# Mutational analysis of a nanobody against a cytochrome c5 family protein

The surface covered by the binder, on a cytochrome c5 family protein from Spongiibacter, was mostly loop, with valine, proline and methionine side chains lying between polar residues. The binder was a 116-residue nanobody, numbered sequentially rather than by an antibody scheme. All structures and binding outcomes were predicted from models, not measured.

Target sequence: MKIWPIPVGVMLLWCAPFVGAETGKSGEEVYQAICQACHASGVGNAPVMGDPVAWSSRAEAGMEALYDHAINGLSDKGVMPPMGMCMQCSEEEVKAAVDYILEQSR

Starting nanobody: QVQLVESGGGLVQPRGSLRLSCAASGFTGPPVFMSWYRQAPGKEREMVSTILGAIGLTNYSDSVKGRFTISRDNAKNTVYLHMNSLKPEDTAVYYCNALALKLNPWGQGTQVTVSS

Backbone model:
């Protein structure tokens, strides 16, 4: 009978690469900082985040239209200020907030 | 019928202060947002500050944050811009804007000049 020595000491140290642990977009941070003032409760006839009917119908106009309304504002059926009042945001950050709201409103 | 009237502009020394006023009239209810914009010679108009009237939430551009304060007097339907620590680069025409359902009126503007 052969006894086979099993090598001891291969510990699988699985280091998950958590450098990209920021899975939440800066869109969520922008939303919580300012957009929720209207989009959580419907102030100014804002479409409420989490209402799939309100947001799917708006998304049918196209993403470029949604981004334009968020950046430049609108007042025809609801009151949306330019940049959602976020003076510290880039246009890309405002677009990320739009994406976050739509993702949460499926 | 709806009208915004700015006042309080003028010539001021560097590090000086001014208070701009915007009196709103002709609205059936208070506008949802009231904002201050400015336009310097040869530049595009830029937003300076805004206020959400229902809850008093305010925001500011980085160029004025910490120096300017927007406030509202609901009884007078008037919005103010308190400008402190003024700099020559704050020289511009300042415009009041209101945003309400189907309405986006502008005032005629008030000149602010900060001497160098």
């Amino acid at each position: 009978m052969k006894i086979w020595p099993i090598p001891v000491g291969v510990m699988l140290l699985w280091c998950a690469p958590f450098v990209g642990a920021e899975t939440g977009k800066s869109g969520e941070e922008v939303y919580q900082a300012i957009c929720q003032a209207c989009h959580a409760s419907g102030v100014g006839n804002a479409p409420v985040m989490g209402d799939p009917v309100a947001w799917s119908s708006r998304a049918e106009a196209g993403m470029e239209a949604l981004y334009d309304h968020a950046i430049n504002g609108l007042s025809d059926k609801g009151v949306m200020p330019p940049m959602g009042m976020c003076m510290q945001c880039s246009e890309e950050e405002v677009k990320a907030a739009v994406d976050y709201i739509l993702e949460q409103s499926r | 019928q709806v009208q915004l009237v700015e006042s309080g502009g003028g010539l001021v020394q560097p590090r000086g202060s001014l208070r701009l006023s915007c009196a709103a009239s002709g609205f059936t209810g208070p506008p949802v947002f009231m904002s201050w914009y400015r336009q310097a010679p040869g530049k595009e108009r830029e937003m300076v500050s805004t206020i959400l009237g229902a809850i008093g939430l305010t925001n500011y551009s980085d160029s004025v944050k910490g120096r300017f304060t927007i406030s509202r007097d609901n009884a007078k339907n008037t919005v103010y811009l308190h400008m402190n620590s003024l700099k020559p680069e704050d020289t511009a025409v300042y415009y009041c804007n209101a945003l309400a359902l189907k309405l986006n009126p502008w005032g005629q503007g008030t000149q602010v000049t900060v001497s160098s």

In the starting model, the nanobody's CDR1 loop met the target's Val79, Pro81 and Met85. CDR2 and the neighbouring framework covered Pro82, Met85, Met87 and Gln88, while CDR3 lay along the stretch from Ser75 to Pro81. Each design was made from, and compared with, the best design so far, termed the reference. All mutations were in the binder.

## 1. V32A, L57W and K102S

The binder's Val32 (CDR1) rested on the target's Val79, Leu57 (CDR2) touched Met85, and Lys102 (CDR3) shared a backbone hydrogen bond with Ser75. Relative to the reference, these mutations weakened the predicted association. No reliable bound model emerged, and the loss could not be assigned to any one loop.

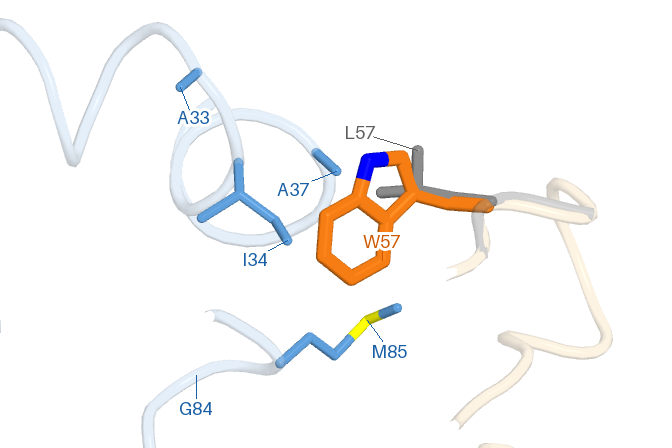
L57W overlaid on the earlier pose near the target's Ile34, Ala37 and Met85, with the old side chain gray, the new one orange and target residues blue. These views use one predicted model apiece and draw its polar contacts as dashes; the text follows the consensus of the predictions, so the two can differ.

## 2. A54S, I55L and N59L

In CDR2, Ala54 and Ile55 grazed the target's Val43 and Ala37, respectively, while Asn59 hydrogen-bonded to Gln88 and the Met85 backbone. This variant was predicted to bind less tightly than the reference. Its placement was uncertain, but leucine cannot form the side-chain hydrogen bonds of asparagine, which may have contributed.

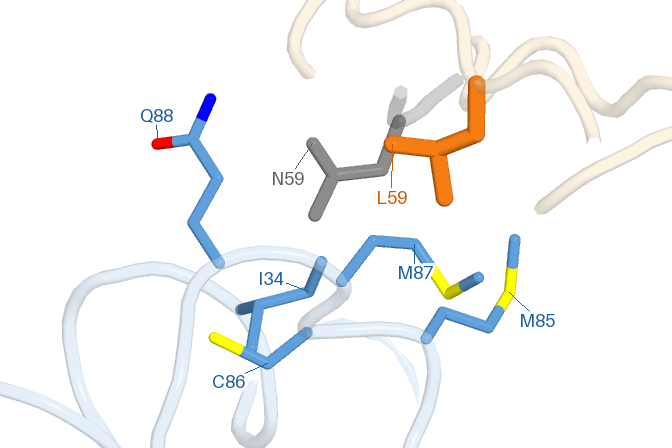
N59L with the target's Met85, Met87 and Gln88.

## 3. V32A, F33I and L57R

Val32 touched the target's Val79, the adjacent Phe33 spanned Val79, Pro81 and Met85, and Leu57 met Met85. When binding was assessed in the model, the variant bound less strongly than the reference. Its orientation was unresolved. Smaller CDR1 side chains and a charge beside methionine could each have eroded nonpolar packing.

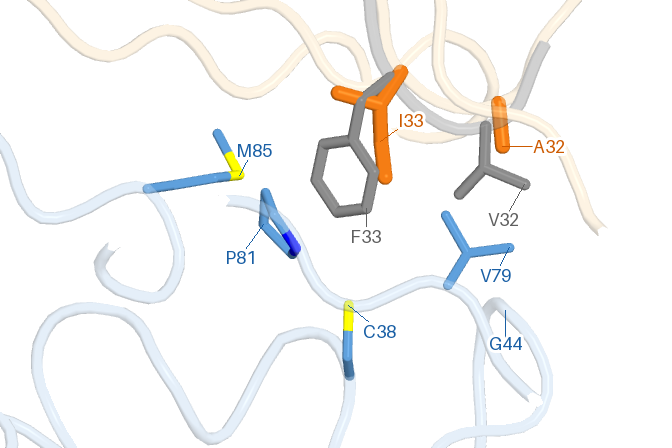
F33I and V32A overlaid on the earlier pose, near the target's Val79, Pro81 and Met85.

## 4. L99S

Leu99 in CDR3 lay against the target's Ser75, Val79 and Pro81. With serine there, the binder's modelled hold loosened. No dependable complex was obtained, but this single mutation implicated the leucine directly: a small polar side chain probably left the valine and proline poorly covered.

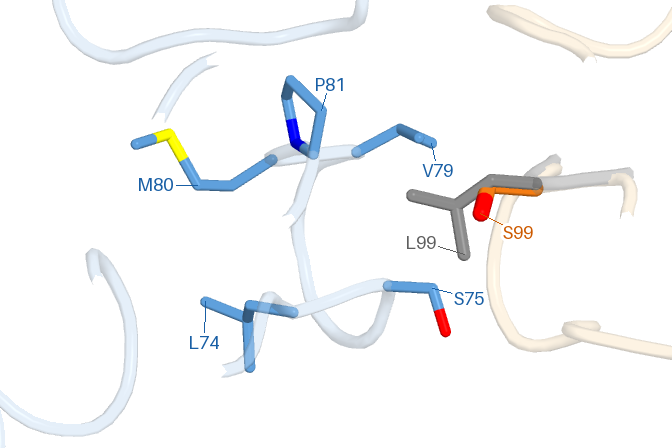
L99S with the target's Ser75, Val79 and Pro81.

## 5. L57W, N59Q and L101Y

Leu57 touched the target's Met85, Asn59 bonded to Met85 and Gln88, and Leu101 in CDR3 rested on Lys77 and Gly78. Together, the mutations were expected to lower affinity. The binder could not be placed with certainty. All the new side chains were larger, so crowding was possible, though none was tested alone here.

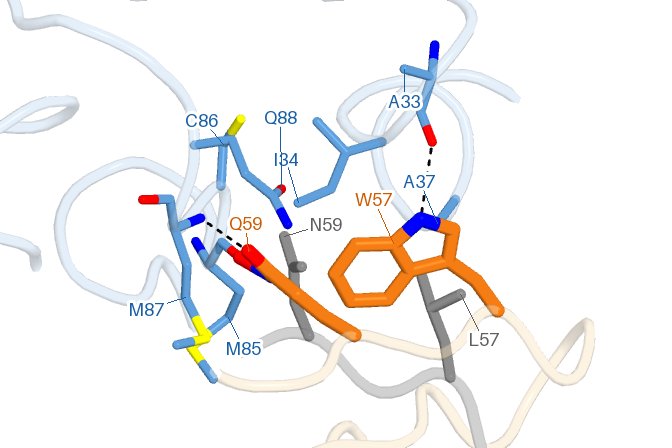
N59Q and L57W with the target's Ile34, Met85, Met87 and Gln88.

## 6. L57Y

This design changed only Leu57, which leaned on the target's Met85. With tyrosine in place, the binder underperformed the reference in the prediction. Although its contacts were unresolved, the result suggested that a rigid aromatic ring suited this site less well than leucine.

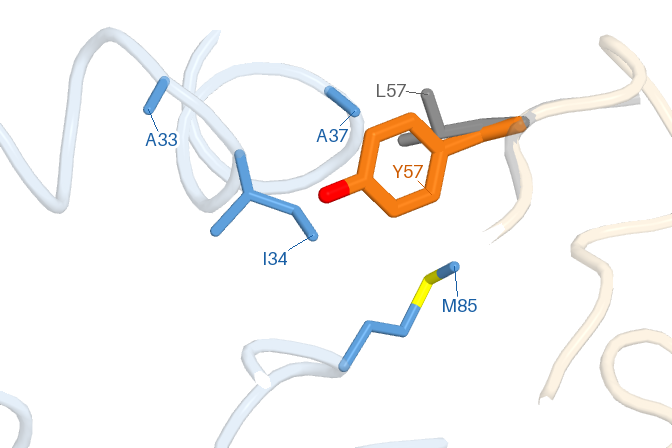
L57Y overlaid on the earlier pose, near the target's Ile34, Ala37 and Met85.

## 7. I55L, L99F and L101E

Ile55 brushed the target's Ala37, Leu99 covered Ser75, Val79 and Pro81, and Leu101 touched Lys77 and Gly78. Relative to the reference, the combination weakened the computed association. No credible binding geometry resulted. Added bulk at position 99 or lost nonpolar surface at 101 might have disturbed CDR3.

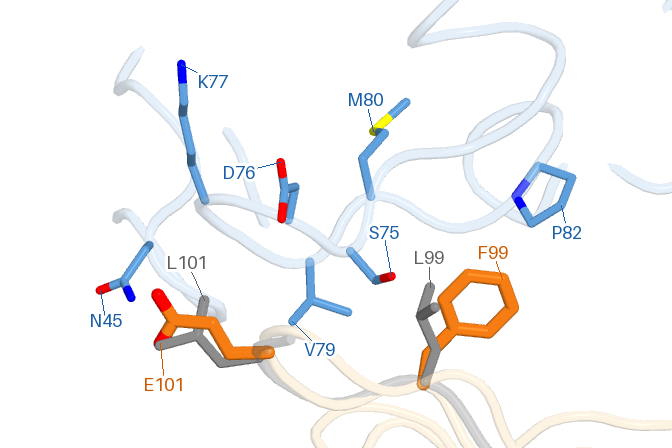
L99F and L101E with the target's Ser75, Asp76, Lys77 and Val79.

## 8. G29I, T50I and K102R

Gly29 in CDR1 had no persistent target contact, Thr50 in CDR2 touched Met85 and Met87, and Lys102 bonded through its backbone to Ser75. The variant was predicted to bind more tightly and became the reference.

Ile29 remained uninvolved. Ile50 kept both methionine contacts and reached Pro81, while Arg102 retained the backbone bond and settled against Asp76. Replacing a hydroxyl with hydrocarbon plausibly suited the nonpolar patch, and arginine complemented the acidic aspartate, but their contributions were not separated.

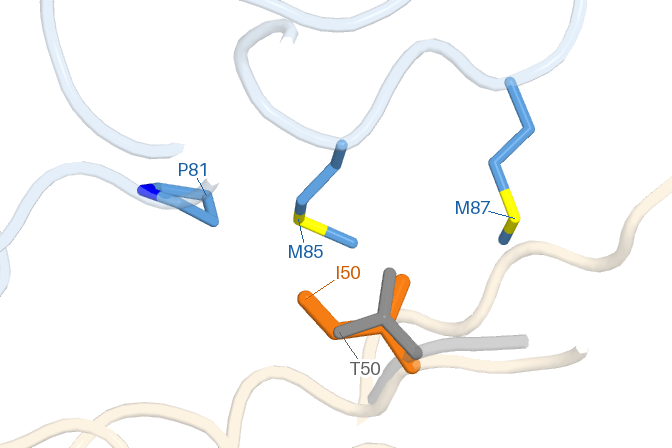
T50I with the target's Pro81, Met85 and Met87.

## 9. A54V

Ala54 in CDR2 made no lasting contact with the target in the new reference. On assessment, the valine variant bound more strongly in the model, and it was carried forward. Val54 also lacked a steady partner, although the binder's Leu99 regained contact with Ser75. Any benefit was presumably indirect; the contacts did not explain it.

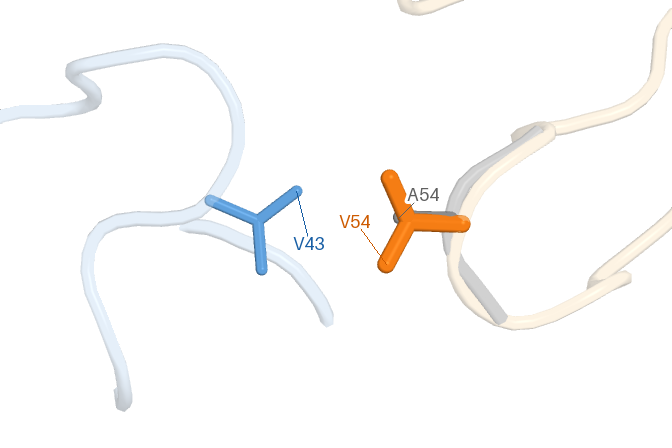
A54V with the target's Val43.

## 10. L52I, N59R and L101F

In CDR2, Leu52 now touched the target's Cys38 and Val43, and Asn59 rested on Met87 while bonding to Met85 and Gln88. Leu101 covered Lys77, Gly78 and Val79. With these mutations present, the predicted hold loosened greatly. No trustworthy complex was found; altered branching, charge or bulk could each have spoiled the fit.

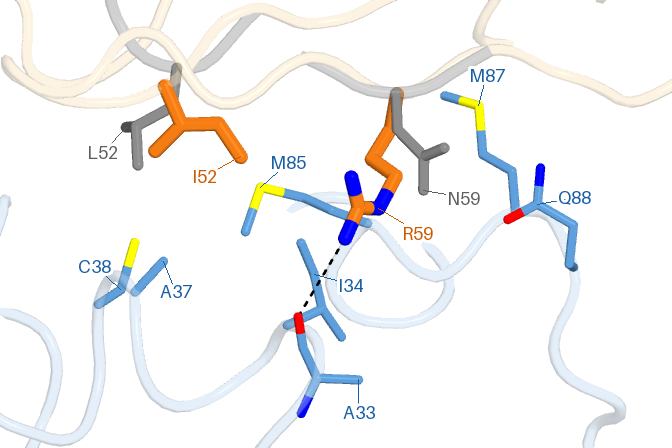
N59R and L52I with the target's Cys38, Met85, Met87 and Gln88.

## 11. N59F, L99F and R102N

Asn59 engaged the target's Met85, Met87 and Gln88, Leu99 covered Ser75, Val79 and Pro81, and Arg102 met Ser75 and Asp76. The mutations were expected to lower affinity substantially. The binding mode was undetermined, but losing both the amide at 59 and the positive charge near Asp76 may have compounded any crowding by Phe99.

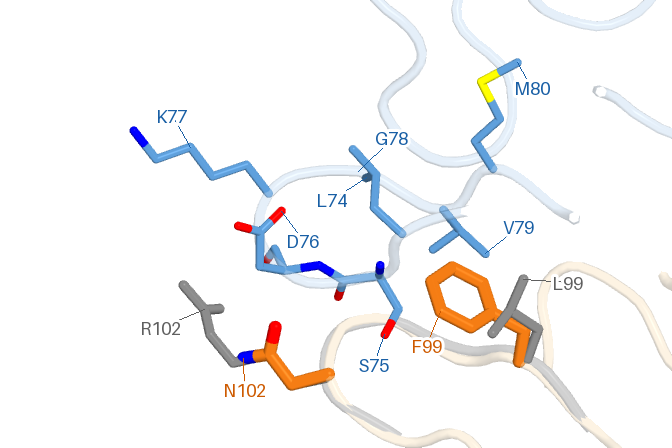
L99F and R102N overlaid on the earlier pose, near the target's Ser75, Asp76 and Val79.

## 12. I55W

Ile55 made only glancing contact with the target's helical Ala37. With tryptophan in place, the binder fell far below the reference in predicted binding. It had no well-defined position on the target. A light contact evidently did not imply spare room, and the indole may have crowded the helix or distorted CDR2.

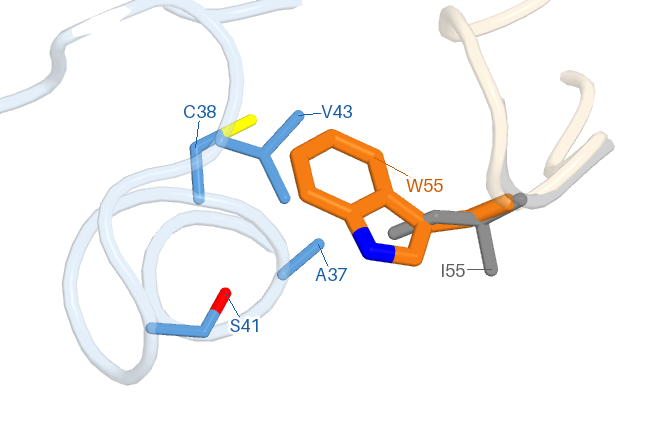
I55W overlaid on the earlier pose, near the target's Ala37, Cys38 and Val43.

## 13. V32I, F33M and L57V

Val32 touched the target's Gly44 and Val79, Phe33 spanned Val79, Pro81 and Met85, and Leu57 met Met85. Relative to the reference, these mutations sharply weakened the modelled association. The new contacts could not be established. Since every replacement was nonpolar, shape seemed to matter as well as hydrophobicity.

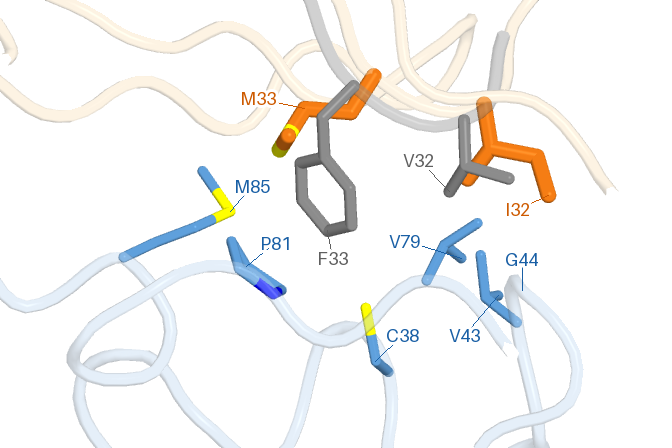
F33M and V32I with the target's Gly44, Val79, Pro81 and Met85.

## 14. I50T, I55T and L101Y

Ile50 lay on the target's Pro81 and Met85, Ile55 skimmed Ala37, and Leu101 covered Lys77 to Val79. The variant was predicted to bind much less tightly than the reference. No convincing arrangement emerged. Restoring a hydroxyl at position 50 may have undone useful packing, although the other mutations could equally have been responsible.

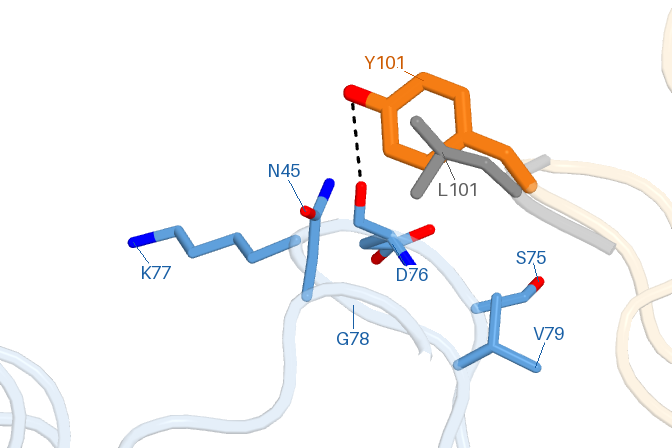
L101Y with the target's Asp76, Lys77, Gly78 and Val79.

## 15. G53L, I55V and N59Q

In CDR2, Gly53 had no stable partner, Ile55 brushed the target's Ala37, and Asn59 touched Met87 and bonded to Gln88 and the Met85 backbone. When assessed in the model, this variant bound more strongly, and it replaced the reference.

Neither Leu53 nor Val55 contacted the target consistently. Gln59 lay against Ile34, Met85 and Met87, exchanging the earlier hydrogen bonds for one to the Met87 backbone. The binder's Leu52 gained Met85 and Leu57 gained Ile34, while its Asp62 lost a bond to Gln88. The longer amide probably helped CDR2 pack more broadly. However, N59Q was never isolated, and it had also been present in design 5.

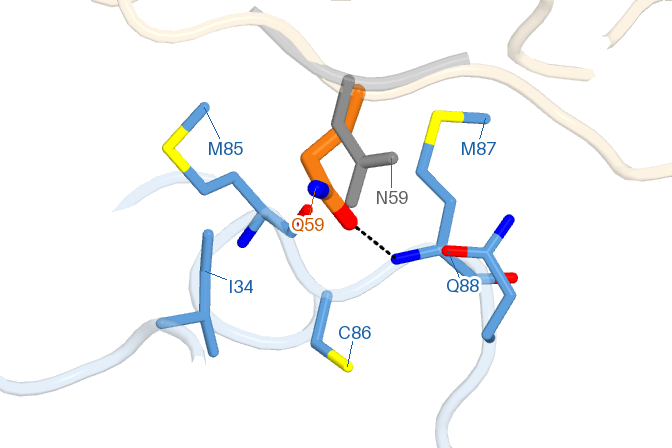
N59Q with the target's Ile34, Met85, Met87 and Gln88.

## 16. L57P, L101N and L103F

Leu57 now bridged the target's Ile34 and Met85, Leu101 covered Lys77 to Val79, and Leu103 in CDR3 grazed Ser75. With these mutations, the computed hold loosened markedly. The complex was too uncertain to interpret, though proline could have strained CDR2 and asparagine offered less nonpolar surface to Val79.

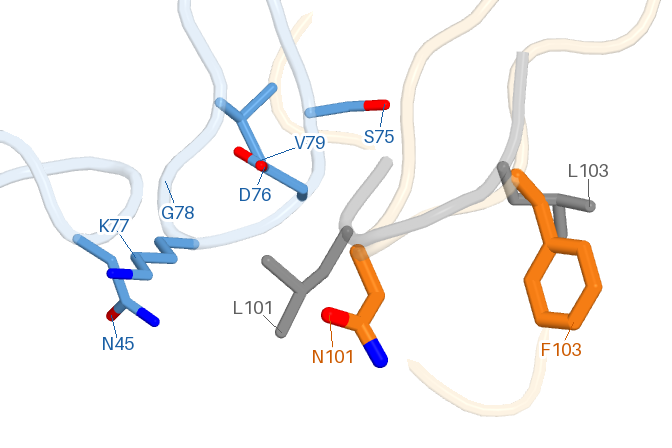
L101N and L103F overlaid on the earlier pose, near the target's Ser75, Lys77 and Val79.

## 17. L57W

Leu57, lying against the target's Ile34 and Met85, was changed alone. The mutation was expected to lower affinity greatly. Trp57 kept both partners and reached Ala37, but the binder's Leu52 lost Cys38 and Gln59 lost its bond to the Met87 backbone. The large ring apparently gained contact by displacing its neighbours, consistent with the result for tyrosine.

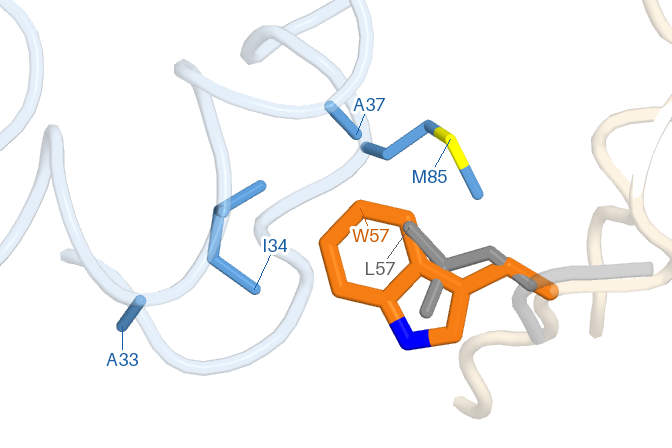
L57W with the target's Ile34, Ala37 and Met85.

## 18. L57I, L101Y and L103M

Leu57 touched the target's Ile34 and Met85, Leu101 covered Lys77 to Val79, and Leu103 skimmed Ser75. With these mutations in place, the binder underperformed the reference in predicted binding.

Ile57 only brushed Ile34, Ala37 and Met85, and Met103 remained marginal. Tyr101 left the leucine's partners to rest on Asp76 and bond to its backbone. The Leu52 contact with Cys38, the Gln59 bond to Met87 and the Leu99 contact with Ser75 all disappeared. The new hydrogen bond seemingly did not repay the looser fit of both loops.

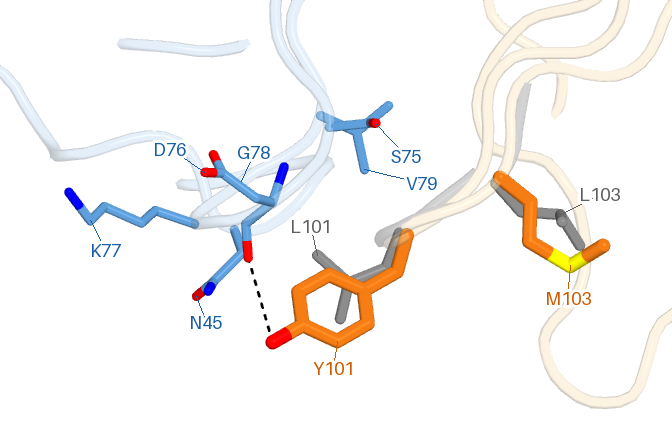
L101Y and L103M with the target's Ser75, Asp76, Lys77 and Val79.

## The final design and the preferences of the target

Design 15 was the best overall, carrying G29I, T50I, G53L, A54V, I55V, N59Q and K102R. Its interface was modelled confidently, and it was predicted to bind far better than the starting nanobody.

Final nanobody: QVQLVESGGGLVQPRGSLRLSCAASGFTIPPVFMSWYRQAPGKEREMVSIILLVVGLTQYSDSVKGRFTISRDNAKNTVYLHMNSLKPEDTAVYYCNALALRLNPWGQGTQVTVSS

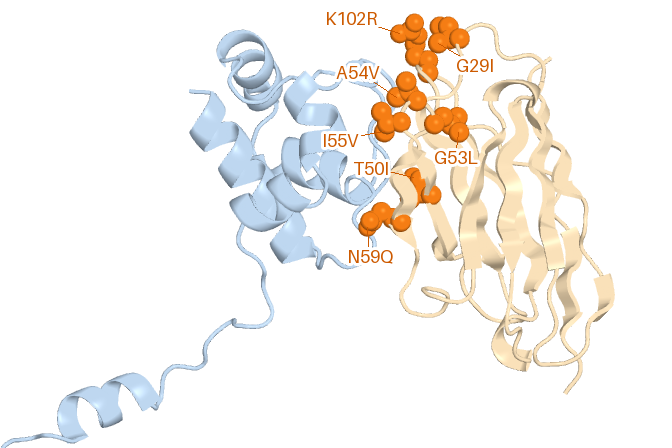
The final complex, with the target pale blue, the binder pale orange and side chains differing from the start as orange spheres.

The predictions favored close nonpolar coverage of the target's Val79, Pro81, Pro82, Met85 and Met87, supplied by the binder's Val32, Phe33, Met47, Ile50 and Leu99. Leucines at 52 and 57 extended this coverage to Cys38 and Ile34, and Leu101 covered Lys77 to Val79. Among these, single mutations directly supported only Leu57 and Leu99.

At the margins, the favored design paired polar groups with specific partners: the Gln59 amide with the target's Met87 backbone, the Tyr60 backbone with Gln88, and Arg102 with Asp76 and the Ser75 backbone.

The predictions argued against aromatic rings at position 57, tryptophan at 55 and serine at 99. Every design that replaced Val32, Phe33, Leu52 or Leu101 also lost ground, though always alongside other mutations. Overall, they favored modest aliphatic side chains fitted around the Phe33 ring, and disfavored added bulk that gained a contact at its neighbours' expense.